Side-chain preferences of a minibinder against a bacterial DinB-like protein

A tryptophan on one of the target's helices offers a broad aromatic face at a site otherwise rich in charged residues and histidines. The target is a bacterial DinB-like domain-containing protein, possibly represented here by a single domain, and the binder is a 68-residue minibinder. All structures and effects on binding are computed, best taken as plausible estimates, and none is measured.

Target sequence: MIDVASALRAEVERAAVGFTRLTESEAVRDRGPGQWVKQEILGHLIDSAVNNHQRFVRAQLGNPFSGPGYDQHAWVQVQRYRERPWCELVELWVALNRHVAAVIERVPAEKLQTPCTIGDREPASLEWWMRDYVRHLRHHLEQIARE

Starting binder: MEWLKKLTREELEFYLKAYDYYMDPGKAPPVESNPAMGKRIAEKLRAFGLTLANEDEIAEAIRKKLNQ

That tryptophan is Trp128, and the binder's Leu52 initially rests against it. The binder's Tyr21 to Pro25 reach target residues including Asp71, Asp132 and His139, while its Glu55 and Asp56 form salt bridges with the target's Arg135. Each candidate makes substitutions in the binder and is compared with the working design, the best so far.

Consider p.Met23Tyr/p.Leu52Tyr, which is predicted to worsen binding. Met23, in the binder's second helix, lies against the target's Arg135 and His139, and the loop residue Leu52 against Glu122, Trp128 and Trp129. The candidate cannot be placed reliably. Rigid rings may fit less well than aliphatic chains, though either substitution could be responsible.

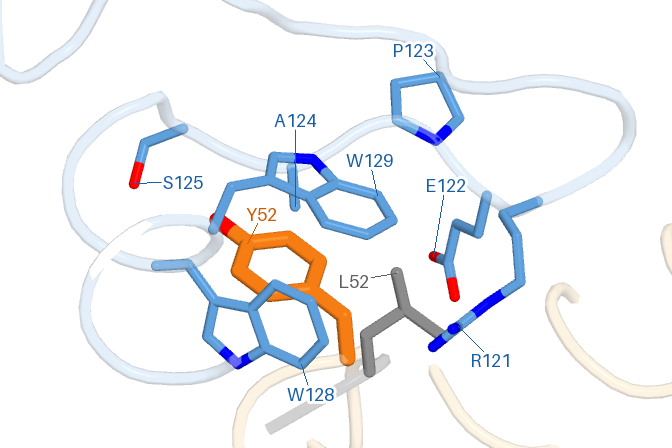
The p.Leu52Tyr site near Glu122, Trp128 and Trp129, with the old side chain gray, the new one orange and target residues blue. Here and below, any dashes link polar atoms that lie close in one sampled model; the text counts only contacts that most of the models share.

The pair p.Tyr22Phe/p.Met23Lys greatly weakens predicted binding and leaves the binder's position uncertain. Phenylalanine lacks the hydroxyl with which Tyr22, also in the second helix, hydrogen bonds to the target's Asp132. Lysine brings positive charge toward the target's Arg135. Both are plausible costs.

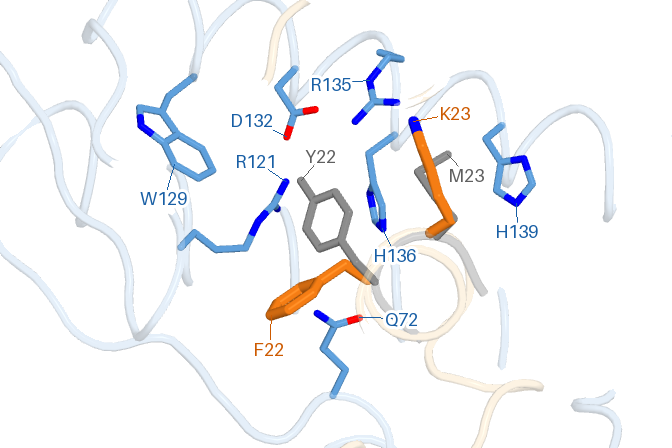
p.Tyr22Phe/p.Met23Lys overlaid on the earlier pose, near Asp132, Arg135 and His139.

When it comes to p.Gly38His/p.Leu52Ile, modelled binding gets better. Gly38, in the third helix, has no stable contact, whereas histidine reaches the target's Asp120. Ile52 keeps leucine's partners and adds contact with Arg121 and a backbone hydrogen bond to Glu122. The binder seems to settle more closely against this target loop, and both substitutions enter the working design.

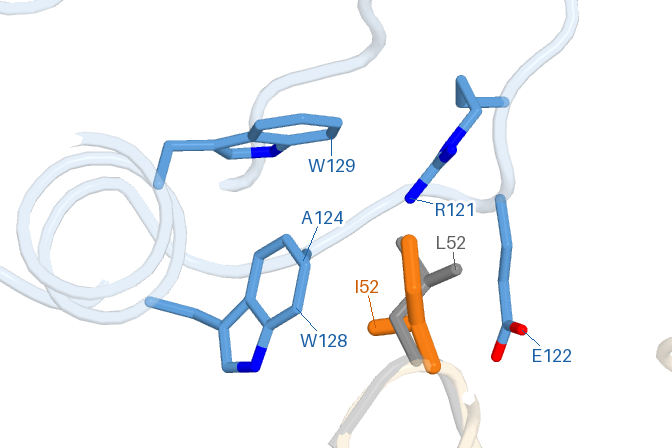
p.Leu52Ile among Arg121, Glu122, Trp128 and Trp129.

With p.Met1Gln/p.Ile52Lys on the binder, predicted binding is far below the working design. Position 1 makes no lasting contact with either side chain, which points toward position 52. Lysine still reaches the target's tryptophans, but sets a positive charge close to Arg121, where repulsion is likely.

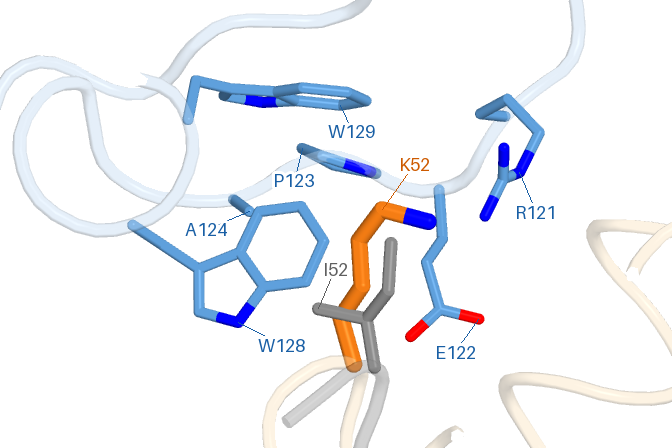
p.Ile52Lys near Arg121, Trp128 and Trp129.

Consider p.Gly26Asp/p.Ile52Asp, which is expected to worsen binding sharply. No dependable arrangement emerges. The loop residue Gly26 only grazes the target's Gly34 to Trp36 and may leave little room for a side chain. Aspartate at 52 would replace a hydrophobic group with a carboxylate beside the target's Glu122 and tryptophans.

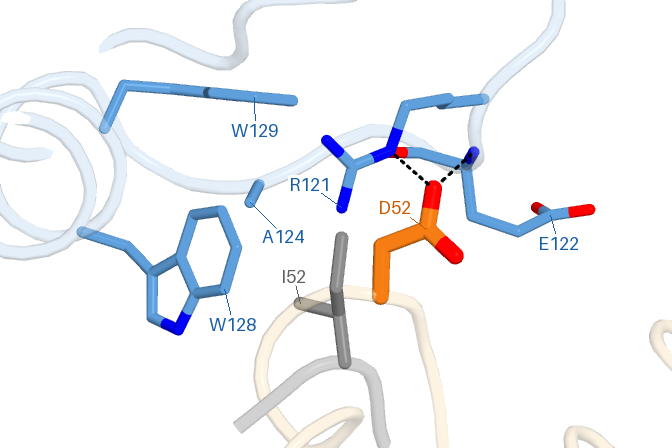
p.Ile52Asp near Glu122, Trp128 and Trp129.

The pair p.Met23Ala/p.Ala53Gly severely weakens computed binding, and the complex is no longer well defined. Alanine is probably too short to reproduce methionine's contact with the target's Arg135 and His139. Ala53 merely brushes the target's Trp128, but glycine could also loosen its loop.

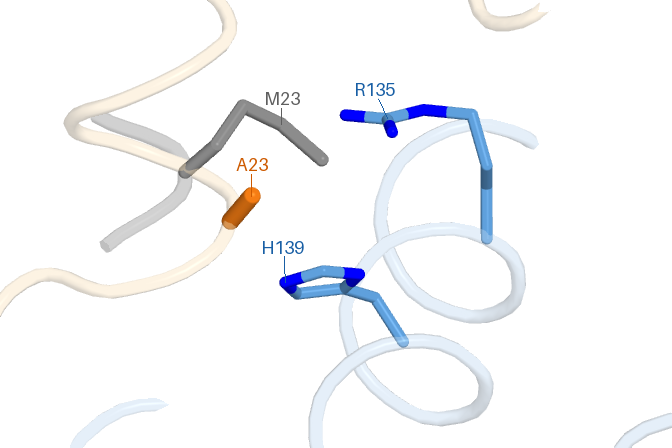
p.Met23Ala beside Arg135 and His139.

As for p.Lys27Tyr/p.Asp56Glu, predicted binding stays about where it was. In the binder's loop, Tyr27 keeps lysine's contact with the target's Gln35 and adds a hydrogen bond to Arg31. In the fourth helix, Glu56 gives up aspartate's salt bridge to Arg135. Gain and loss may cancel, and neither substitution is retained.

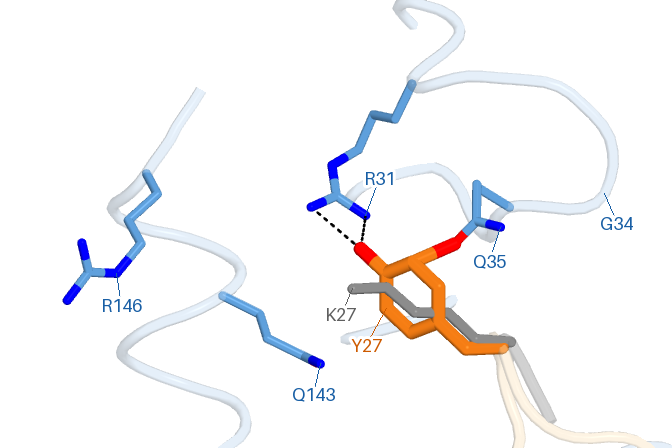
p.Lys27Tyr near Arg31 and Gln35.

With p.Glu55Leu/p.Asp56Ser on the binder, modelled binding falls far below the working design, without a trustworthy placement. Glu55 bridges to the target's Arg121 and Arg135, and Asp56 to Arg135. Removing both carboxylates presumably leaves these arginines poorly compensated, even though it also takes a negative charge away from the target's Asp132.

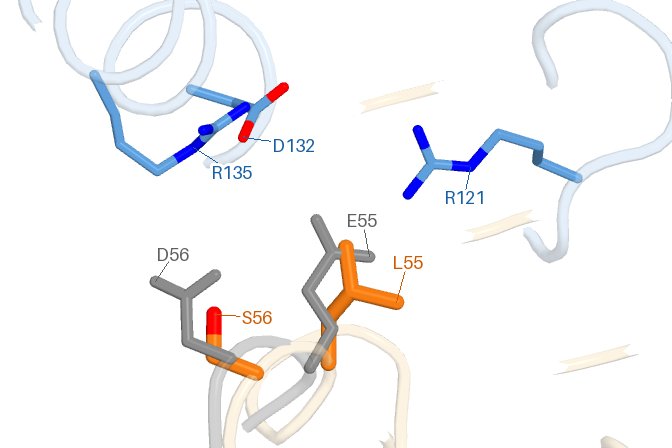
p.Glu55Leu/p.Asp56Ser near Arg121, Asp132 and Arg135.

Consider p.Lys27Thr/p.Ala53Trp, which is predicted to improve binding. Thr27 hydrogen bonds to the target's Gln35, against which lysine only rests. Trp53 spreads over Glu127, Trp128 and Arg131, a surface that alanine scarcely reaches and that could suit a large ring. The binder's Ile52 meanwhile trades Trp129 for Ala124. Both substitutions are carried forward, with their separate shares unknown.

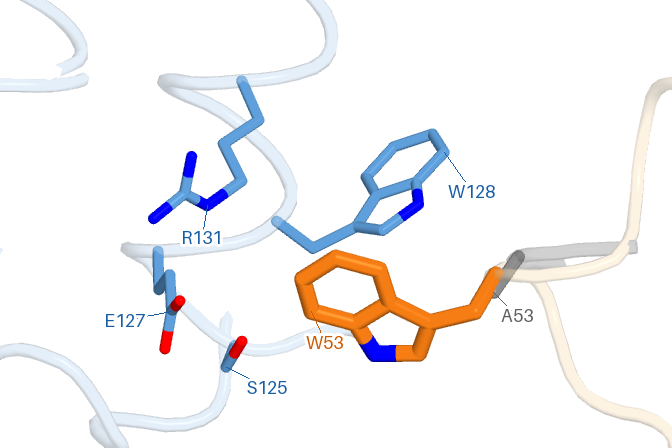
p.Ala53Trp beside Glu127, Trp128 and Arg131.

The pair p.Tyr19Trp/p.His38Tyr markedly weakens predicted binding. Position 19, in the second helix, only skims the target's Arg135 with either ring. Tyr38 lies against Arg121 in place of histidine's partner Asp120, and the binder's Trp53 loses Glu127. The larger rings may shift the binder, but these modest changes do not fully explain the drop.

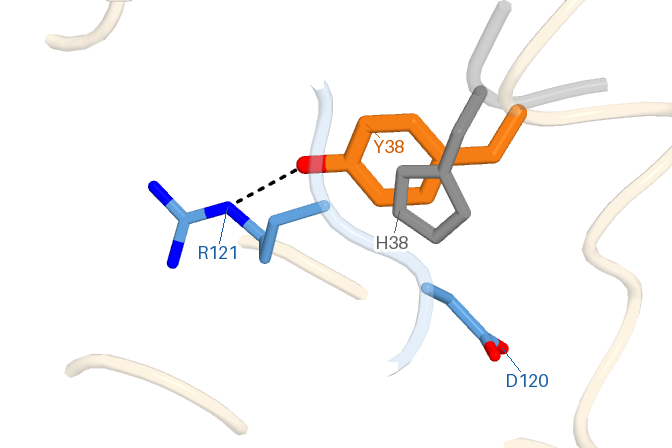
p.His38Tyr near Asp120 and Arg121.

Now, when it comes to p.Gly26Val/p.Pro35His, computed binding gets much worse. Val26 reaches the target's Trp36, Ile41 and Gln143, more than glycine does, but the backbone of the binder's Met23 loses its hydrogen bond to His140. In the third helix, His35 hardly meets the target's Asp120, which proline contacts. The added bulk may displace a loop that already fits.

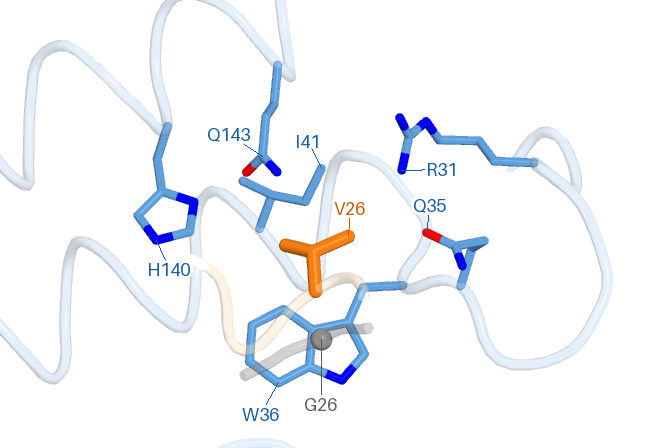
p.Gly26Val among Trp36, Ile41 and Gln143.

With p.Glu55Lys/p.Asp56Ser on the binder, expected binding is far down against the working design, and the binding mode is unresolved. Both acidic side chains again disappear with their salt bridges, and lysine would now bring a like charge toward the target's Arg121 and Arg135.

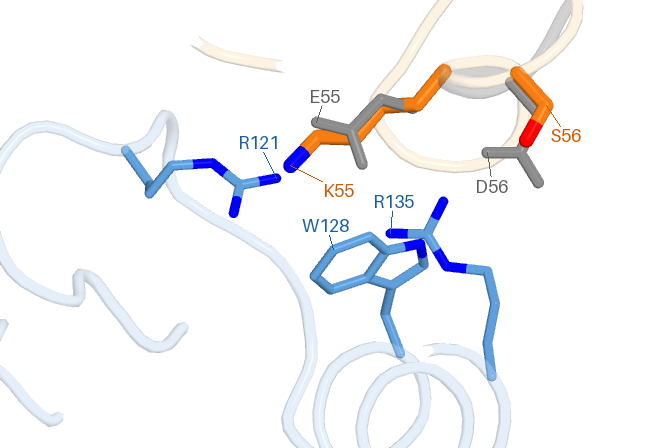
p.Glu55Lys/p.Asp56Ser overlaid on the earlier pose, near Arg121 and Arg135.

Consider p.Met23Tyr/p.Trp53Phe, which is predicted to worsen binding considerably. Tyr23 hydrogen bonds to the target's Asp132 and Arg135, but gives up methionine's side-chain contact with His139 and the backbone bond to His140. Phe53 retains Trp128 while losing Glu127 and Arg131. The new polar contacts apparently do not repay these losses.

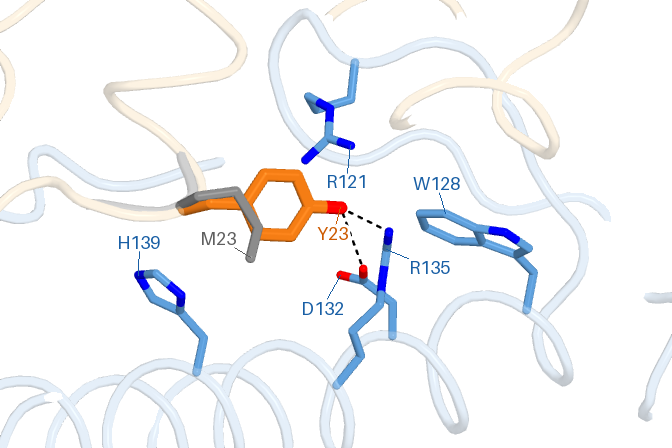
p.Met23Tyr near Asp132, Arg135 and His139.

The pair p.Pro35Glu/p.Trp53Asp strongly weakens modelled binding. Glu35 keeps proline's contact with the target's Asp120, but places one acid beside another. Asp53 exchanges tryptophan's broad coverage for a hydrogen bond to Trp128, and sits near Glu127. Both substitutions may suffer from nearby negative charge.

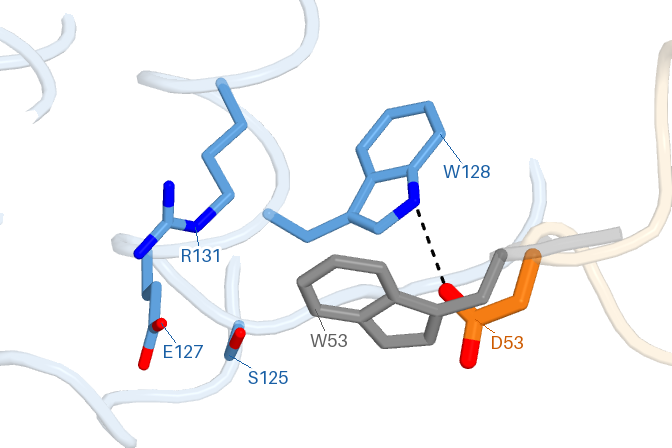
p.Trp53Asp near Glu127, Trp128 and Arg131.

When it comes to p.Pro25Ser/p.Ile52Tyr, predicted binding gets far worse. The loop residue Pro25 nestles among the target's Trp36, His44 and Gln72, of which serine keeps only Trp36. Tyr52 holds Ala124 and Trp128 and reaches Pro123, but loses isoleucine's contact and backbone bond with Glu122. Both ends of the interface seem to fit less closely.

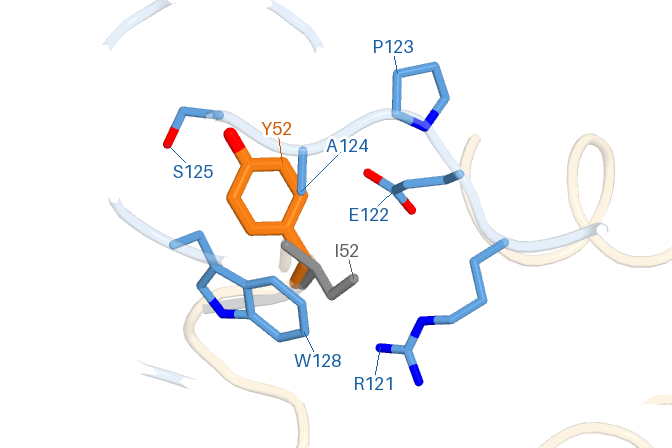
p.Ile52Tyr near Glu122, Pro123, Ala124 and Trp128.

With p.Pro25Thr/p.Pro35Lys on the binder, computed binding is well below the working design, a large loss with no credible placement. One proline fills the recess by the target's Trp36 and the other meets Asp120. Replacing them may cost both these contacts and the backbone rigidity that proline provides.

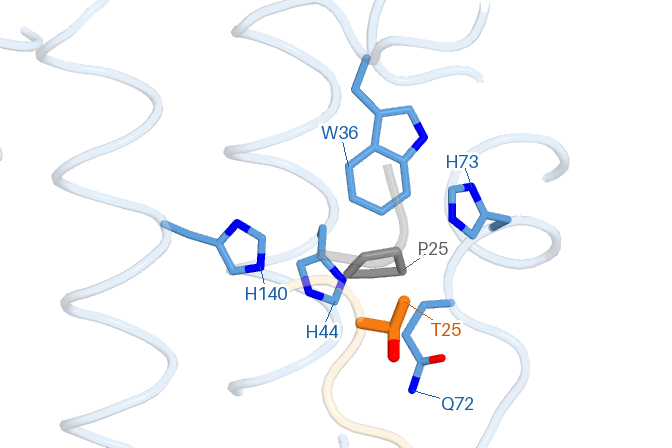
p.Pro25Thr near Trp36, His44 and Gln72.

Consider p.Tyr19Val/p.Tyr22Leu, which is expected to worsen binding greatly. The binder again finds no secure position. Tyr19 is marginal to the interface, though it may support the fold, while leucine cannot supply the hydrogen bond from Tyr22 to the target's Asp132. Together with the phenylalanine candidate, this suggests that the hydroxyl matters.

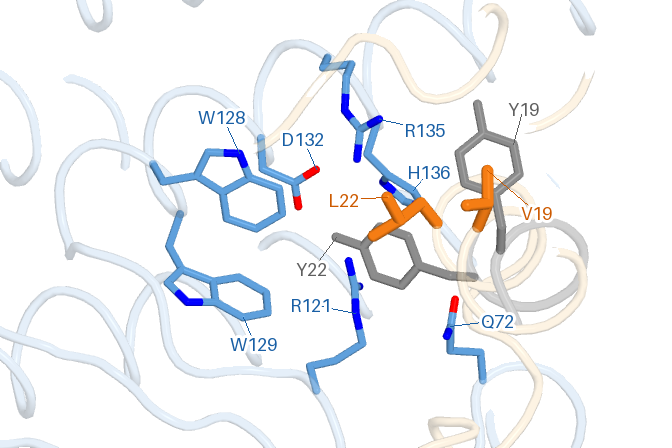
p.Tyr19Val/p.Tyr22Leu overlaid on the earlier pose, near Arg121, Asp132 and Arg135.

The pair p.Ile52Leu/p.Trp53Ala has little effect on predicted binding. Restoring these starting residues recovers contact with the target's Trp129 at position 52, while position 53 loses Glu127 and Arg131 and nearly leaves Trp128. The large ring is thus dispensable alongside leucine, and the earlier gains may owe something to His38 and Thr27. The working design keeps Ile52 and Trp53.

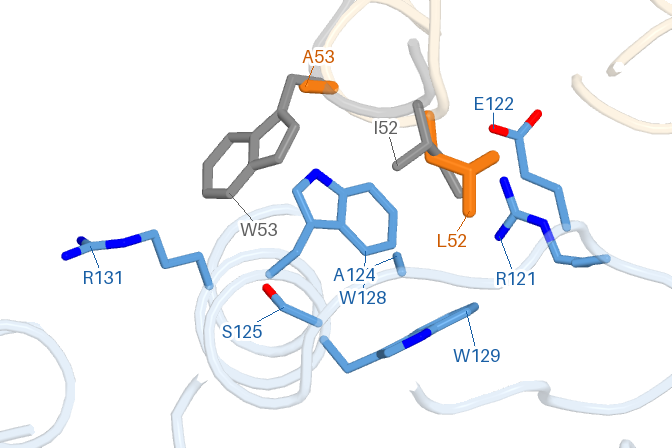
p.Ile52Leu/p.Trp53Ala near Glu122, Trp128, Trp129 and Arg131.

Now, when it comes to p.Ser33Pro/p.Glu55Met, modelled binding gets much better. In the binder's loop, Pro33 rests against the target's Asp120 in place of serine's hydrogen bond, and the binder's His38 gains a hydrogen bond to Asp120 and contact with Arg121. Met55 gives up glutamate's salt bridges, escapes the like charge of Asp132 and lies against Trp128. Unlike in the leucine and lysine candidates, Asp56 remains to pair with Arg135, which may make the exchange affordable. Both substitutions are kept, and neither can be credited alone.

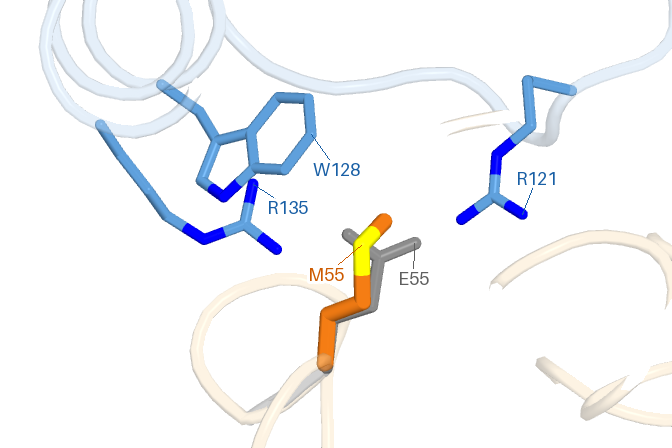
p.Glu55Met near Arg121, Trp128 and Arg135.

This candidate is the best overall, with a confidently modelled interface and predicted binding far better than at the start. It carries p.Lys27Thr/p.Ser33Pro/p.Gly38His/p.Leu52Ile/p.Ala53Trp/p.Glu55Met.

Final binder: MEWLKKLTREELEFYLKAYDYYMDPGTAPPVEPNPAMHKRIAEKLRAFGLTIWNMDEIAEAIRKKLNQ

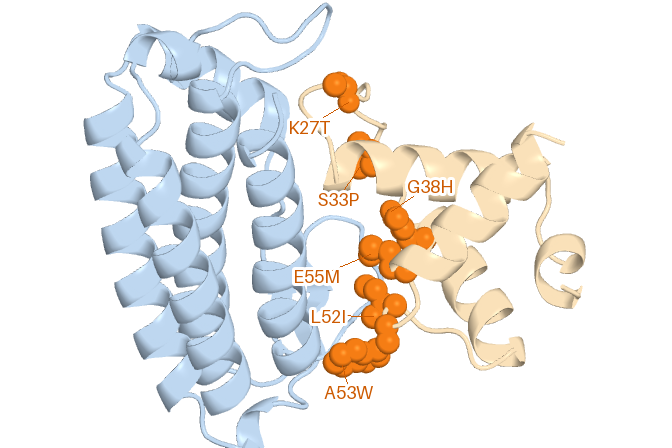
The final complex, with the target pale blue, the binder pale orange and side chains that differ from the start as orange spheres.

Since substitutions are only tested in pairs, preferences at single positions remain inferences. The predictions favor preserving the binder's Tyr22 for the target's Asp132, a flexible, nonpolar Met23 for Arg135 and His139, and a compact Pro25 and Gly26 beside Trp36. The binder's Tyr21 and Asp24 hydrogen bond to Asp71 and Gln143 respectively, but are never varied. A small polar Thr27 suits the target's Gln35, while Pro33, Pro35 and His38 together surround its Asp120.

Around the target's Trp128, the predictions favor hydrophobic cover from isoleucine or leucine at binder position 52 and methionine at 55, with tryptophan optional at 53 and an acid retained at 56 for Arg135. They disfavor charged or aromatic residues at 52, aspartate at 53, bulk at 26, replacement of Tyr22, Met23 or the prolines at 25 and 35, and removal of both acids at 55 and 56 together.